# A nanobody against a pyridoxamine 5'-phosphate oxidase domain

The surface this nanobody covers runs from a short helix, across a loop and neighbouring strands, to a patch of mixed charged and aromatic side chains. It belongs to a pyridoxamine 5'-phosphate oxidase putative domain-containing protein from Desulfomicrobiaceae.

Target sequence: MSDFVDTDVRTRALALMGAERSAVLALCHEGRPRCFQMAVALEAEGRRVYLATSQDSSKYSMLLACPWVCLFFSTARNRDSDPQHAATLEVQGVIEPVAGAHKLQARQLLVARHGALEQFLCNPGTRILAVRMTRLVLTERFQQVAVLDVDS

Starting nanobody: QVQLVESGGGLVQAGGSLRLSCAASESISSFFSMGWFRQAPGPEREFVATIEIESGGTYYRNSVKGRFTISRDNAKNTVYLQMNNMKPEDTAVYYCAAMGFEGYSSGKGPYYWGQGTQVTVSS

Co-folded model of the target and the binder:
Amino acid sequence: MSDFVDTDVRTRALALMGAERSAVLALCHEGRPRCFQMAVALEAEGRRVYLATSQDSSKYSMLLACPWVCLFFSTARNRDSDPQHAATLEVQGVIEPVAGAHKLQARQLLVARHGALEQFLCNPGTRILAVRMTRLVLTERFQQVAVLDVDS
Amino acid sequence: QVQLVESGGGLVQAGGSLRLSCAASESISSFFSMGWFRQAPGPEREFVATIEIESGGTYYRNSVKGRFTISRDNAKNTVYLQMNNMKPEDTAVYYCAAMGFEGYSSGKGPYYWGQGTQVTVSS
């Protein structure tokens, strides 16, 4: 039962990340929280979420200073029914710079989800980063919470 | 196993300068970035400076910007932190840190760490 539930939870979490084109990136800067909305793309194997930012952005320098982050996904659309039907997913993870074949894959995934980003992703100052997932916290239907630790 | 060895720590008077070095056991071009963190009495290491190895781009904590300079020497597999106009609040153990690229086997944490070197700024 618990193994079946865990597989089901992972499947629903991955589906949510595949359907939601953006997430809120939460990070810590000098002991204080900061949040940014980010265009994201789920890795094909479901272990990482890719994002991109300019090397000149304040968020990039903050991520280099503290690479432990959270990505927050929500199906809520500011509707009265959202408390009963919307889901949220907290993805706890660690920033990893992307290079080589993984960089090409990440760029292709980001462009496929976000065609308007193609030129930005080609700029020499743009950094593509992965969030390697370490824990998933899925909340559904009136605080029904499931937690999955992600084995590496 | 990546090994990072810091040197150059010690005692300096306020307003003085020190230069820290961090030598890596392998080519630093294999890392995305190298940099420095510091830990004063208390639980947390705070970011000081980092340099992207390929691009040479540098990033600093605001409180050290303009006073500290990070640089690299790829031939010596070494990163340096030049610390000028030092202040008592700069007193800490300084740790060299290296960040690798996306990788599964190295996933214990985002950084490889040195052993640390003590820097003390007397007023």

All structures and outcomes here are computed, not measured in an assay. Numbering is sequential along each chain and follows no antibody scheme.

At the start, the binder's CDR2 lies against target Y60 and L64 on the helix, and CDR1 touches target P97. CDR3 stretches from target P67 and W68 to R48 and H102. Every edit is made on the working design, the best so far, and only designs that improve on it are carried forward.

## CDR3 and CDR1 along the target's strands

Design 1. Do E102D and Y111K together favour predicted binding or disfavour it?

Result: They disfavour it strongly, and no reliable pose is predicted. Binder E102 forms a salt bridge with target R48 and hydrogen bonds with Y50 and H102. Binder Y111 rests on target P67 and W68 and hydrogen-bonds to the L64 backbone. Aspartate shortens the reach and lysine removes a ring, so either could be responsible.

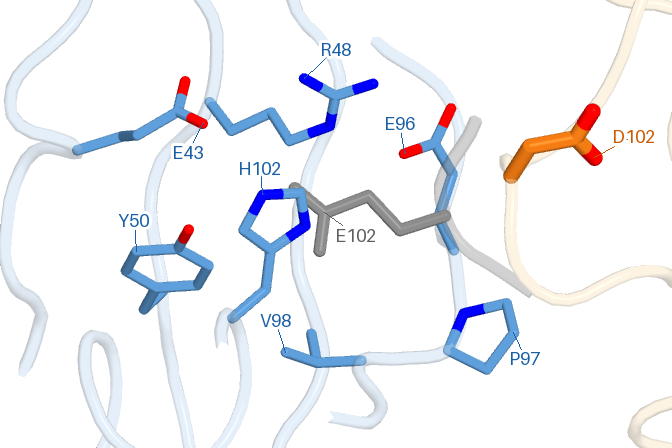
E102D beside target R48, Y50 and H102, with the old side chain gray, the new one orange and target residues blue. Only one of the repeated predictions is pictured each time, with dashes for its possible hydrogen bonds; some don't hold up in repeat predictions, and the text doesn't count them.

Design 2. Which better describes the Y104S variant: a stronger predicted binder than the working design, or a weaker one?

Result: A stronger one, and Y104S is carried forward. Neither tyrosine nor serine at this CDR3 position touches the target consistently, so contacts do not explain the gain.

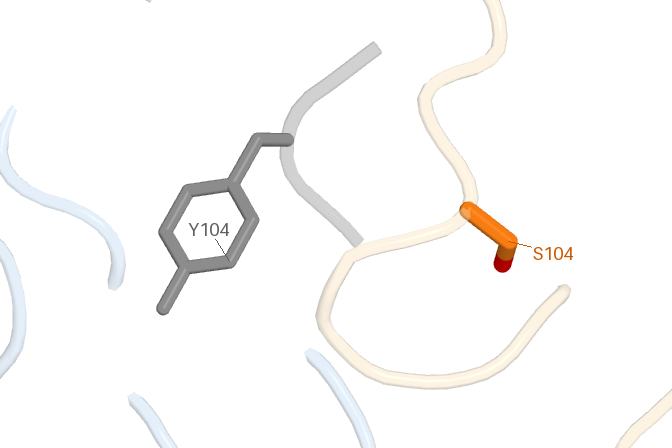
Y104S, with the old binder laid onto the new pose and no target residue near enough to draw.

Design 3. Is predicted binding lost with F32M and F101Y?

Result: Yes, it declines steeply, leaving no dependable pose. Binder F32 in CDR1 and F101 in CDR3 both lie against target P97, and F101 also reaches A99. Aromatic faces pair well with proline rings. Methionine removes one such face and tyrosine adds a hydroxyl to the other, but this design cannot separate their effects.

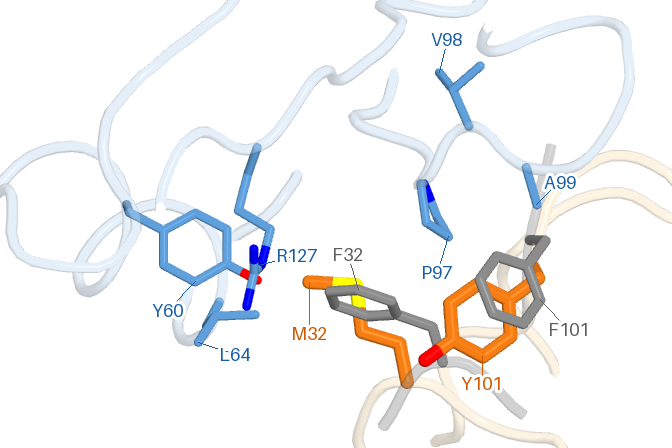
F32M and F101Y near target L64, P97 and A99.

Design 4. If P110T were made, would you expect a stronger or weaker binder?

Result: Much weaker, by prediction. Binder P110 in CDR3 nestles against target P67, W68 and V94, whereas threonine touches E96 instead. Binder Y111 also loses its hydrogen bond to the target L64 backbone. Leaving this nonpolar patch with nothing to replace that bond probably outweighs the packing gained by binder M99 and E102.

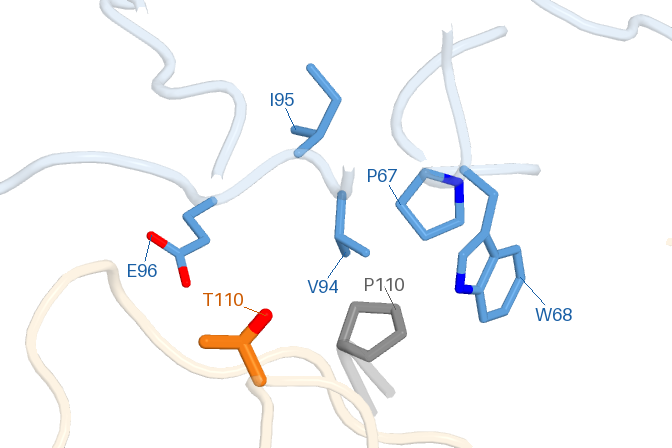
P110T among target P67, W68, V94 and E96.

Design 5. Claim: F101Y alone makes a better predicted binder than the working design. Agree or disagree?

Result: Disagree; it is about equal and is not kept. Tyrosine covers target P97 and A99 as phenylalanine does, and its hydroxyl finds no target partner. This points to F32M, alone or through the pairing, as the trouble in design 3.

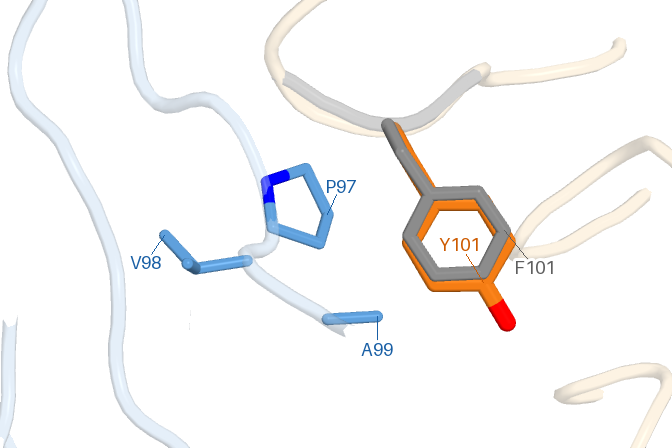
F101Y beside target P97, V98 and A99.

Design 6. How does predicted binding shift, if at all, with M99Y?

Result: It shifts far downward. Binder M99 in CDR3 spans target P67 and P97. Tyrosine keeps P97, reaches L64 and hydrogen-bonds to the I95 backbone, but gives up P67. A flexible chain seems to fit between the prolines better than a rigid ring, even one that adds a hydrogen bond.

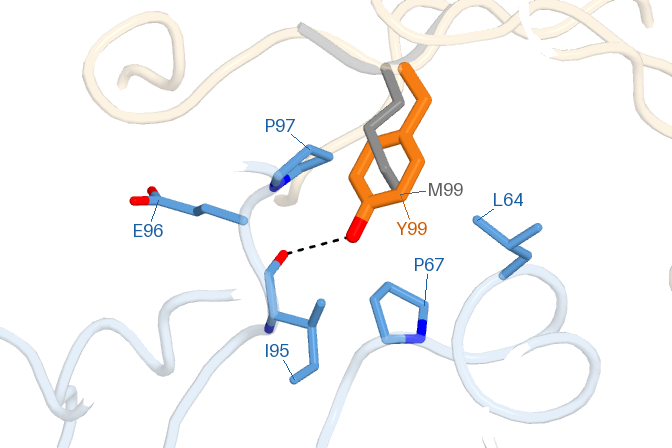
M99Y among target L64, P67, I95 and P97.

Design 7. Does P110Y favour predicted binding or disfavour it?

Result: Neither, it seems, so proline stays. Tyrosine lets go of target W68 and V94 but holds P67. It also hydrogen-bonds to the target L64 backbone, while binder Y111 loses both that bond and its P67 contact. The new ring appears to take over its neighbour's job, which threonine does not do.

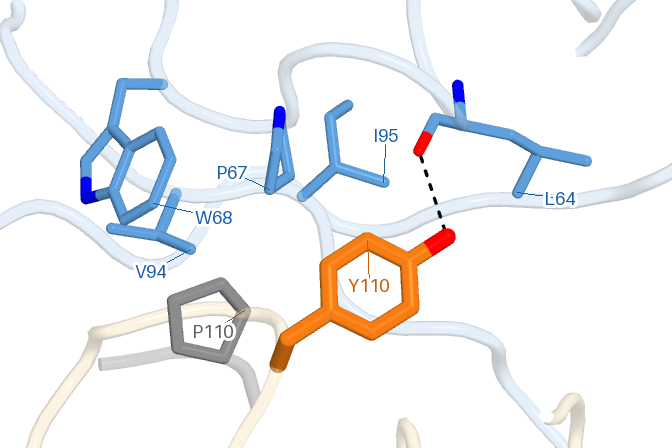
P110Y near target L64, P67, W68 and V94.

## CDR2 beside target Q55 and R127

Design 8. Is the S55R variant predicted to be a stronger binder than the working design, or a weaker one?

Result: A stronger binder, and S55R joins Y104S. Binder S55 only grazes target R127, while the longer arginine lies against target Q55. Binder F32 and E52 now touch target L64 as binder T50 leaves it, and binder N62 gains a backbone hydrogen bond with target E30. These additions plausibly outweigh having a positive charge near target R127.

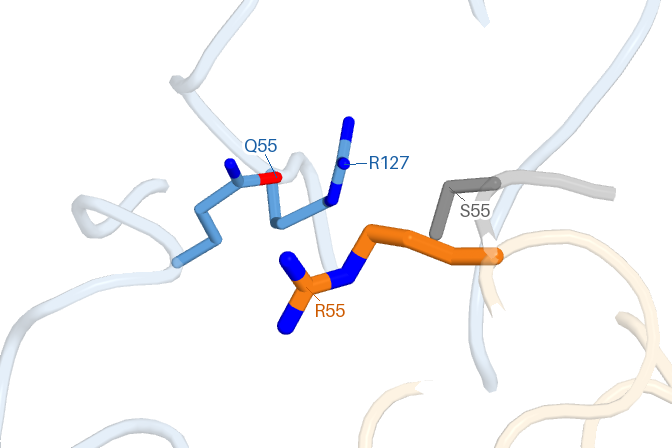
S55R beside target Q55 and R127.

## CDR3 around target P97

Design 9. Is predicted binding lost with F101A?

Result: Yes, it falls sharply. Phenylalanine covers target P97 and A99, but alanine merely brushes P97. A methyl group is probably too small to bury this surface.

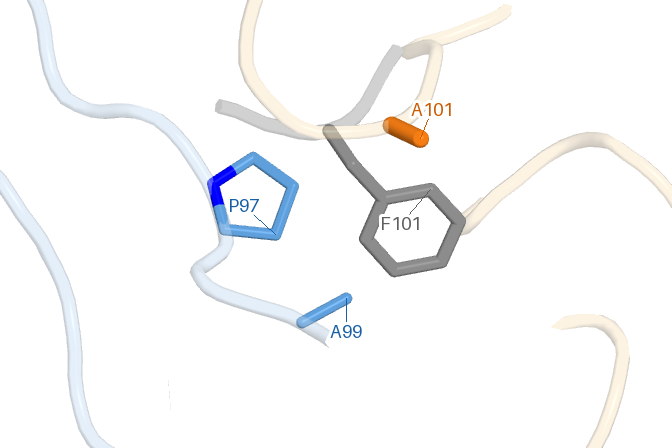
F101A next to target P97 and A99.

Design 10. If F101Y and E102M were made together, would you expect a stronger or weaker binder?

Result: Stronger, by prediction, and both edits enter the working design. Binder Y101 keeps the contacts with target P97 and A99. Binder M102 gives up glutamate's salt bridge and side-chain hydrogen bonds, yet still packs against target R48, Y50, E96, V98 and H102 and keeps the backbone hydrogen bond with P97.

Methionine also removes a negative charge from beside target E43 and E96, so it may fill the site without the repulsion. Since F101Y alone makes little difference in design 5, E102M is the likelier source of the gain.

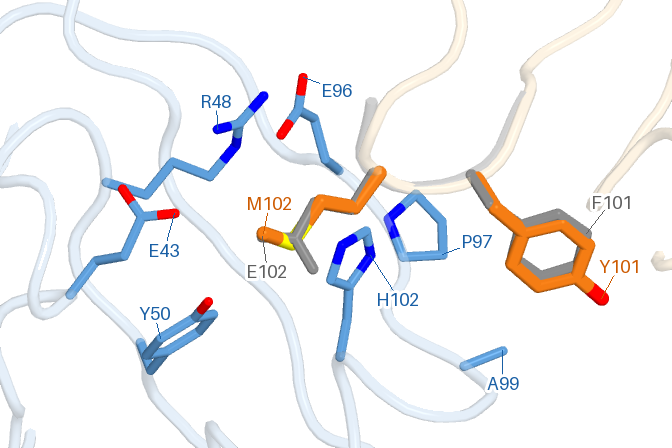
E102M and F101Y near target E43, R48, Y50, E96, P97 and H102.

Design 11. Claim: the Y101G variant is a better predicted binder than the working design. Agree or disagree?

Result: Disagree; it is predicted to bind far worse. Glycine loses target A99 and only skims E96 and P97, and binder M102 slips off target E96. As with alanine, the missing ring is the likely cause.

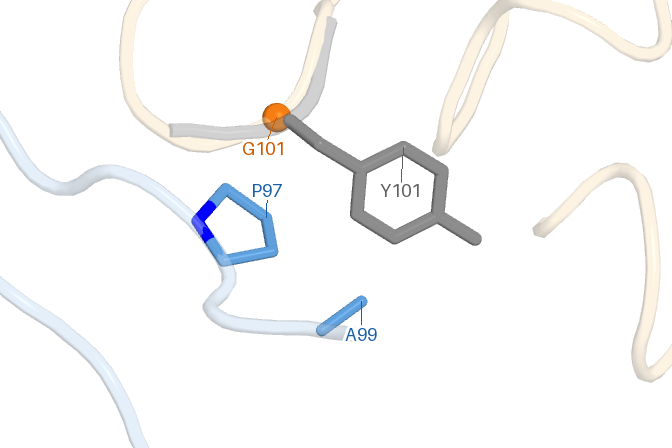
Y101G next to target P97 and A99.

Design 12. How does predicted binding shift, if at all, with Y101R and M102I?

Result: It drops steeply, and no trustworthy pose emerges. Arginine replaces the ring over target P97 and A99 with a charged chain. Isoleucine is shorter than methionine and branches near the backbone, which may suit the site by target R48 and H102 poorly. Neither edit can be singled out.

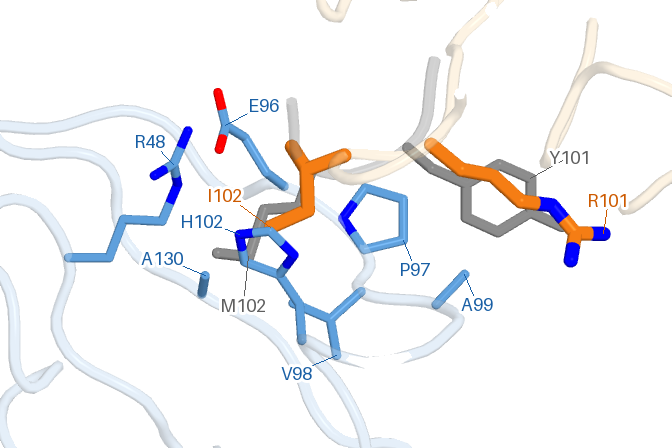
M102I and Y101R near target R48, P97, A99 and H102.

## The CDR loops across helix and strands

Design 13. Do F32L and Y59V together favour predicted binding or disfavour it?

Result: They disfavour it heavily. At binder position 32, leucine keeps target L64 but loses P97. In CDR2, binder Y59 lies along target Y60, S61 and L64, whereas valine reaches only S61. The pose shifts: binder S33 and T50 meet target L64, but binder R55, N62 and M99 lose their holds on target Q55, E30 and P97, respectively. The smaller side chains seem unable to brace the interface, though their shares of the loss are unknown.

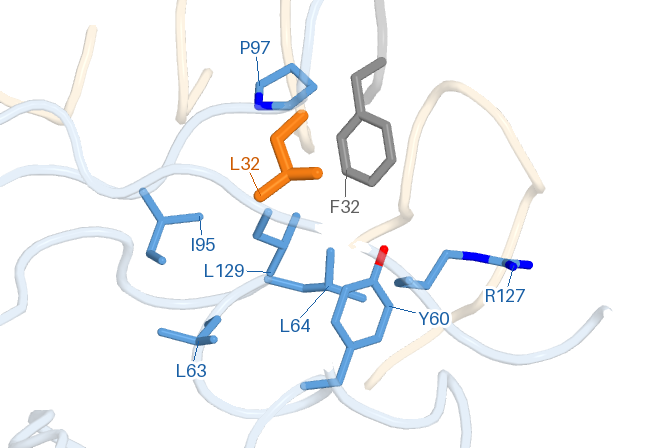
F32L near target Y60, L64 and P97.

Design 14. Is the Y101F variant predicted to be a stronger binder than the working design, or a weaker one?

Result: Neither; it is predicted to bind about equally, so tyrosine stays. Both rings cover target P97 and A99, and a new backbone hydrogen bond between binder K108 and target R132 brings no clear benefit. With the hydroxyl dispensable here too, the gain in design 10 traces to E102M.

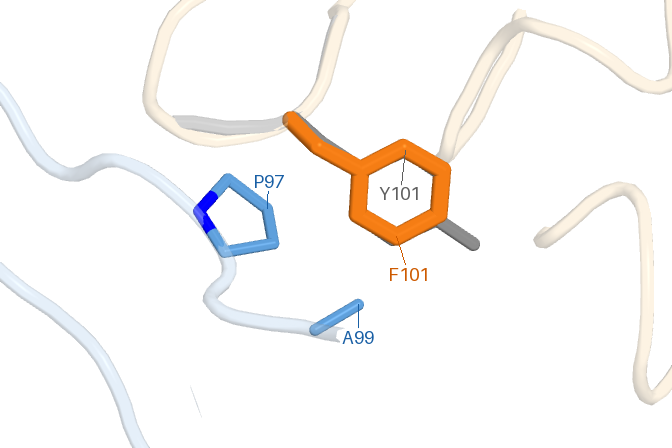
Y101F against target P97 and A99.

Design 15. Is predicted binding lost with F32D and M102Y?

Result: Yes, it declines severely, with no reliable pose. Aspartate puts a charge where binder F32 meets nonpolar target L64 and P97. Tyrosine brings a bulky ring to the site that binder M102 fills between target R48 and H102. Either or both could be at fault.

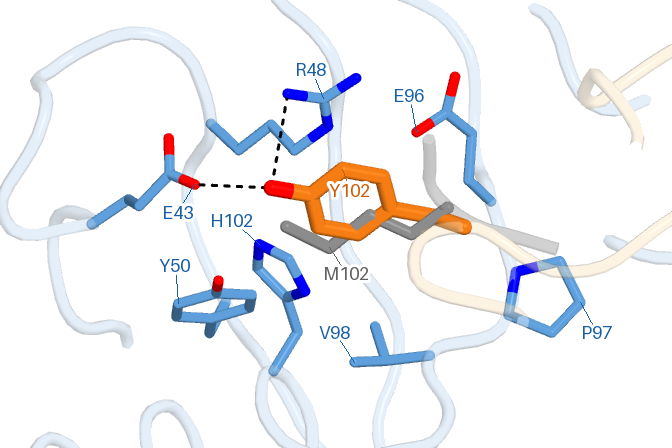
M102Y among target R48, Y50, E96 and H102.

Design 16. If E52R and G100F were made, would you expect a stronger or weaker binder?

Result: Much weaker, by prediction. At binder position 52 in CDR2, arginine keeps the hydrogen bond to target Y60 but loses the packing on Y60 and L64, and it brings another positive charge near target R127. Binder R55 comes off target Q55. In CDR3, F100 touches target P97 as faintly as glycine does. Repulsion is a plausible cause, but so is strain from replacing a loop glycine.

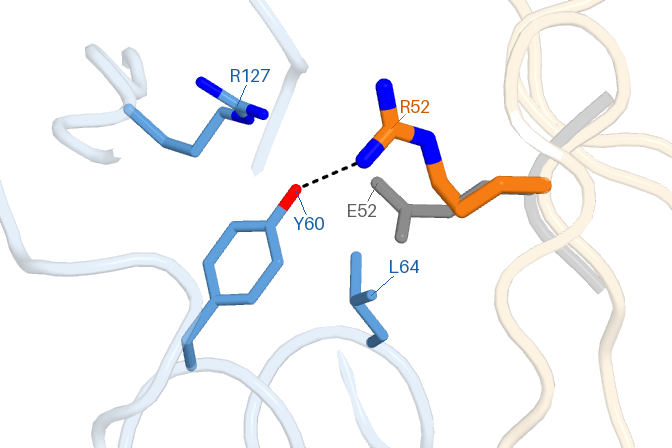
E52R near target Y60, L64 and R127.

Design 17. Claim: the M102N variant is a better predicted binder than the working design. Agree or disagree?

Result: Disagree; it is predicted to bind worse, and methionine stays. Asparagine keeps target H102 and the backbone hydrogen bond with P97, and adds a bond to the target A99 backbone. It no longer packs against target R48, Y50, E96 or V98, which suggests that filling the site matters more than the extra bond.

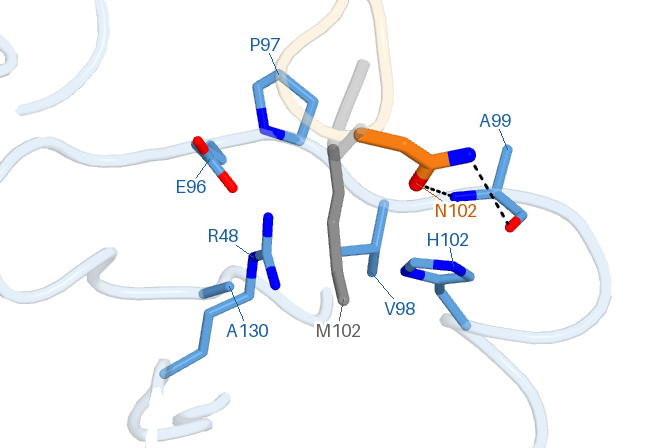
M102N near target R48, P97, A99 and H102.

## What this target wants from a binder

The best design is design 10, which carries S55R, F101Y, E102M and Y104S. It is predicted to bind far better than the starting nanobody, with a confidently modelled interface.

Final sequence: QVQLVESGGGLVQAGGSLRLSCAASESISSFFSMGWFRQAPGPEREFVATIEIERGGTYYRNSVKGRFTISRDNAKNTVYLQMNNMKPEDTAVYYCAAMGYMGSSSGKGPYYWGQGTQVTVSS

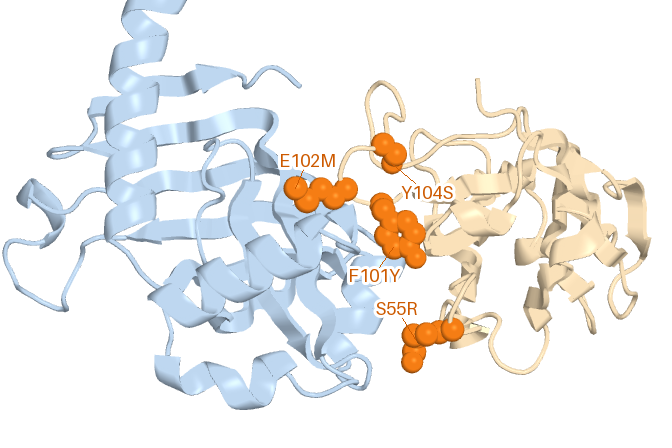
The whole final complex, with the target pale blue, the binder pale orange and the side chains that differ from the start as orange spheres.

The predictions favour close packing around target P97. Binder position 101 needs a ring, either phenylalanine or tyrosine, and position 102 does best with long, uncharged methionine. Binder M99 suits the space between target P67 and P97. Proline or tyrosine at binder position 110 keeps contact with target P67, with a nearby tyrosine bonding to the target L64 backbone.

Along the helix, the predictions favour keeping binder F32, E52 and Y59, although these are changed only in paired edits. Arginine at binder position 55 helps, as does serine at 104, the latter for no visible reason.

The binder edits to avoid are small residues at 101, asparagine at 102, tyrosine at 99 and threonine at 110. On this surface, a new hydrogen bond does not appear to repay the loss of well-fitted packing.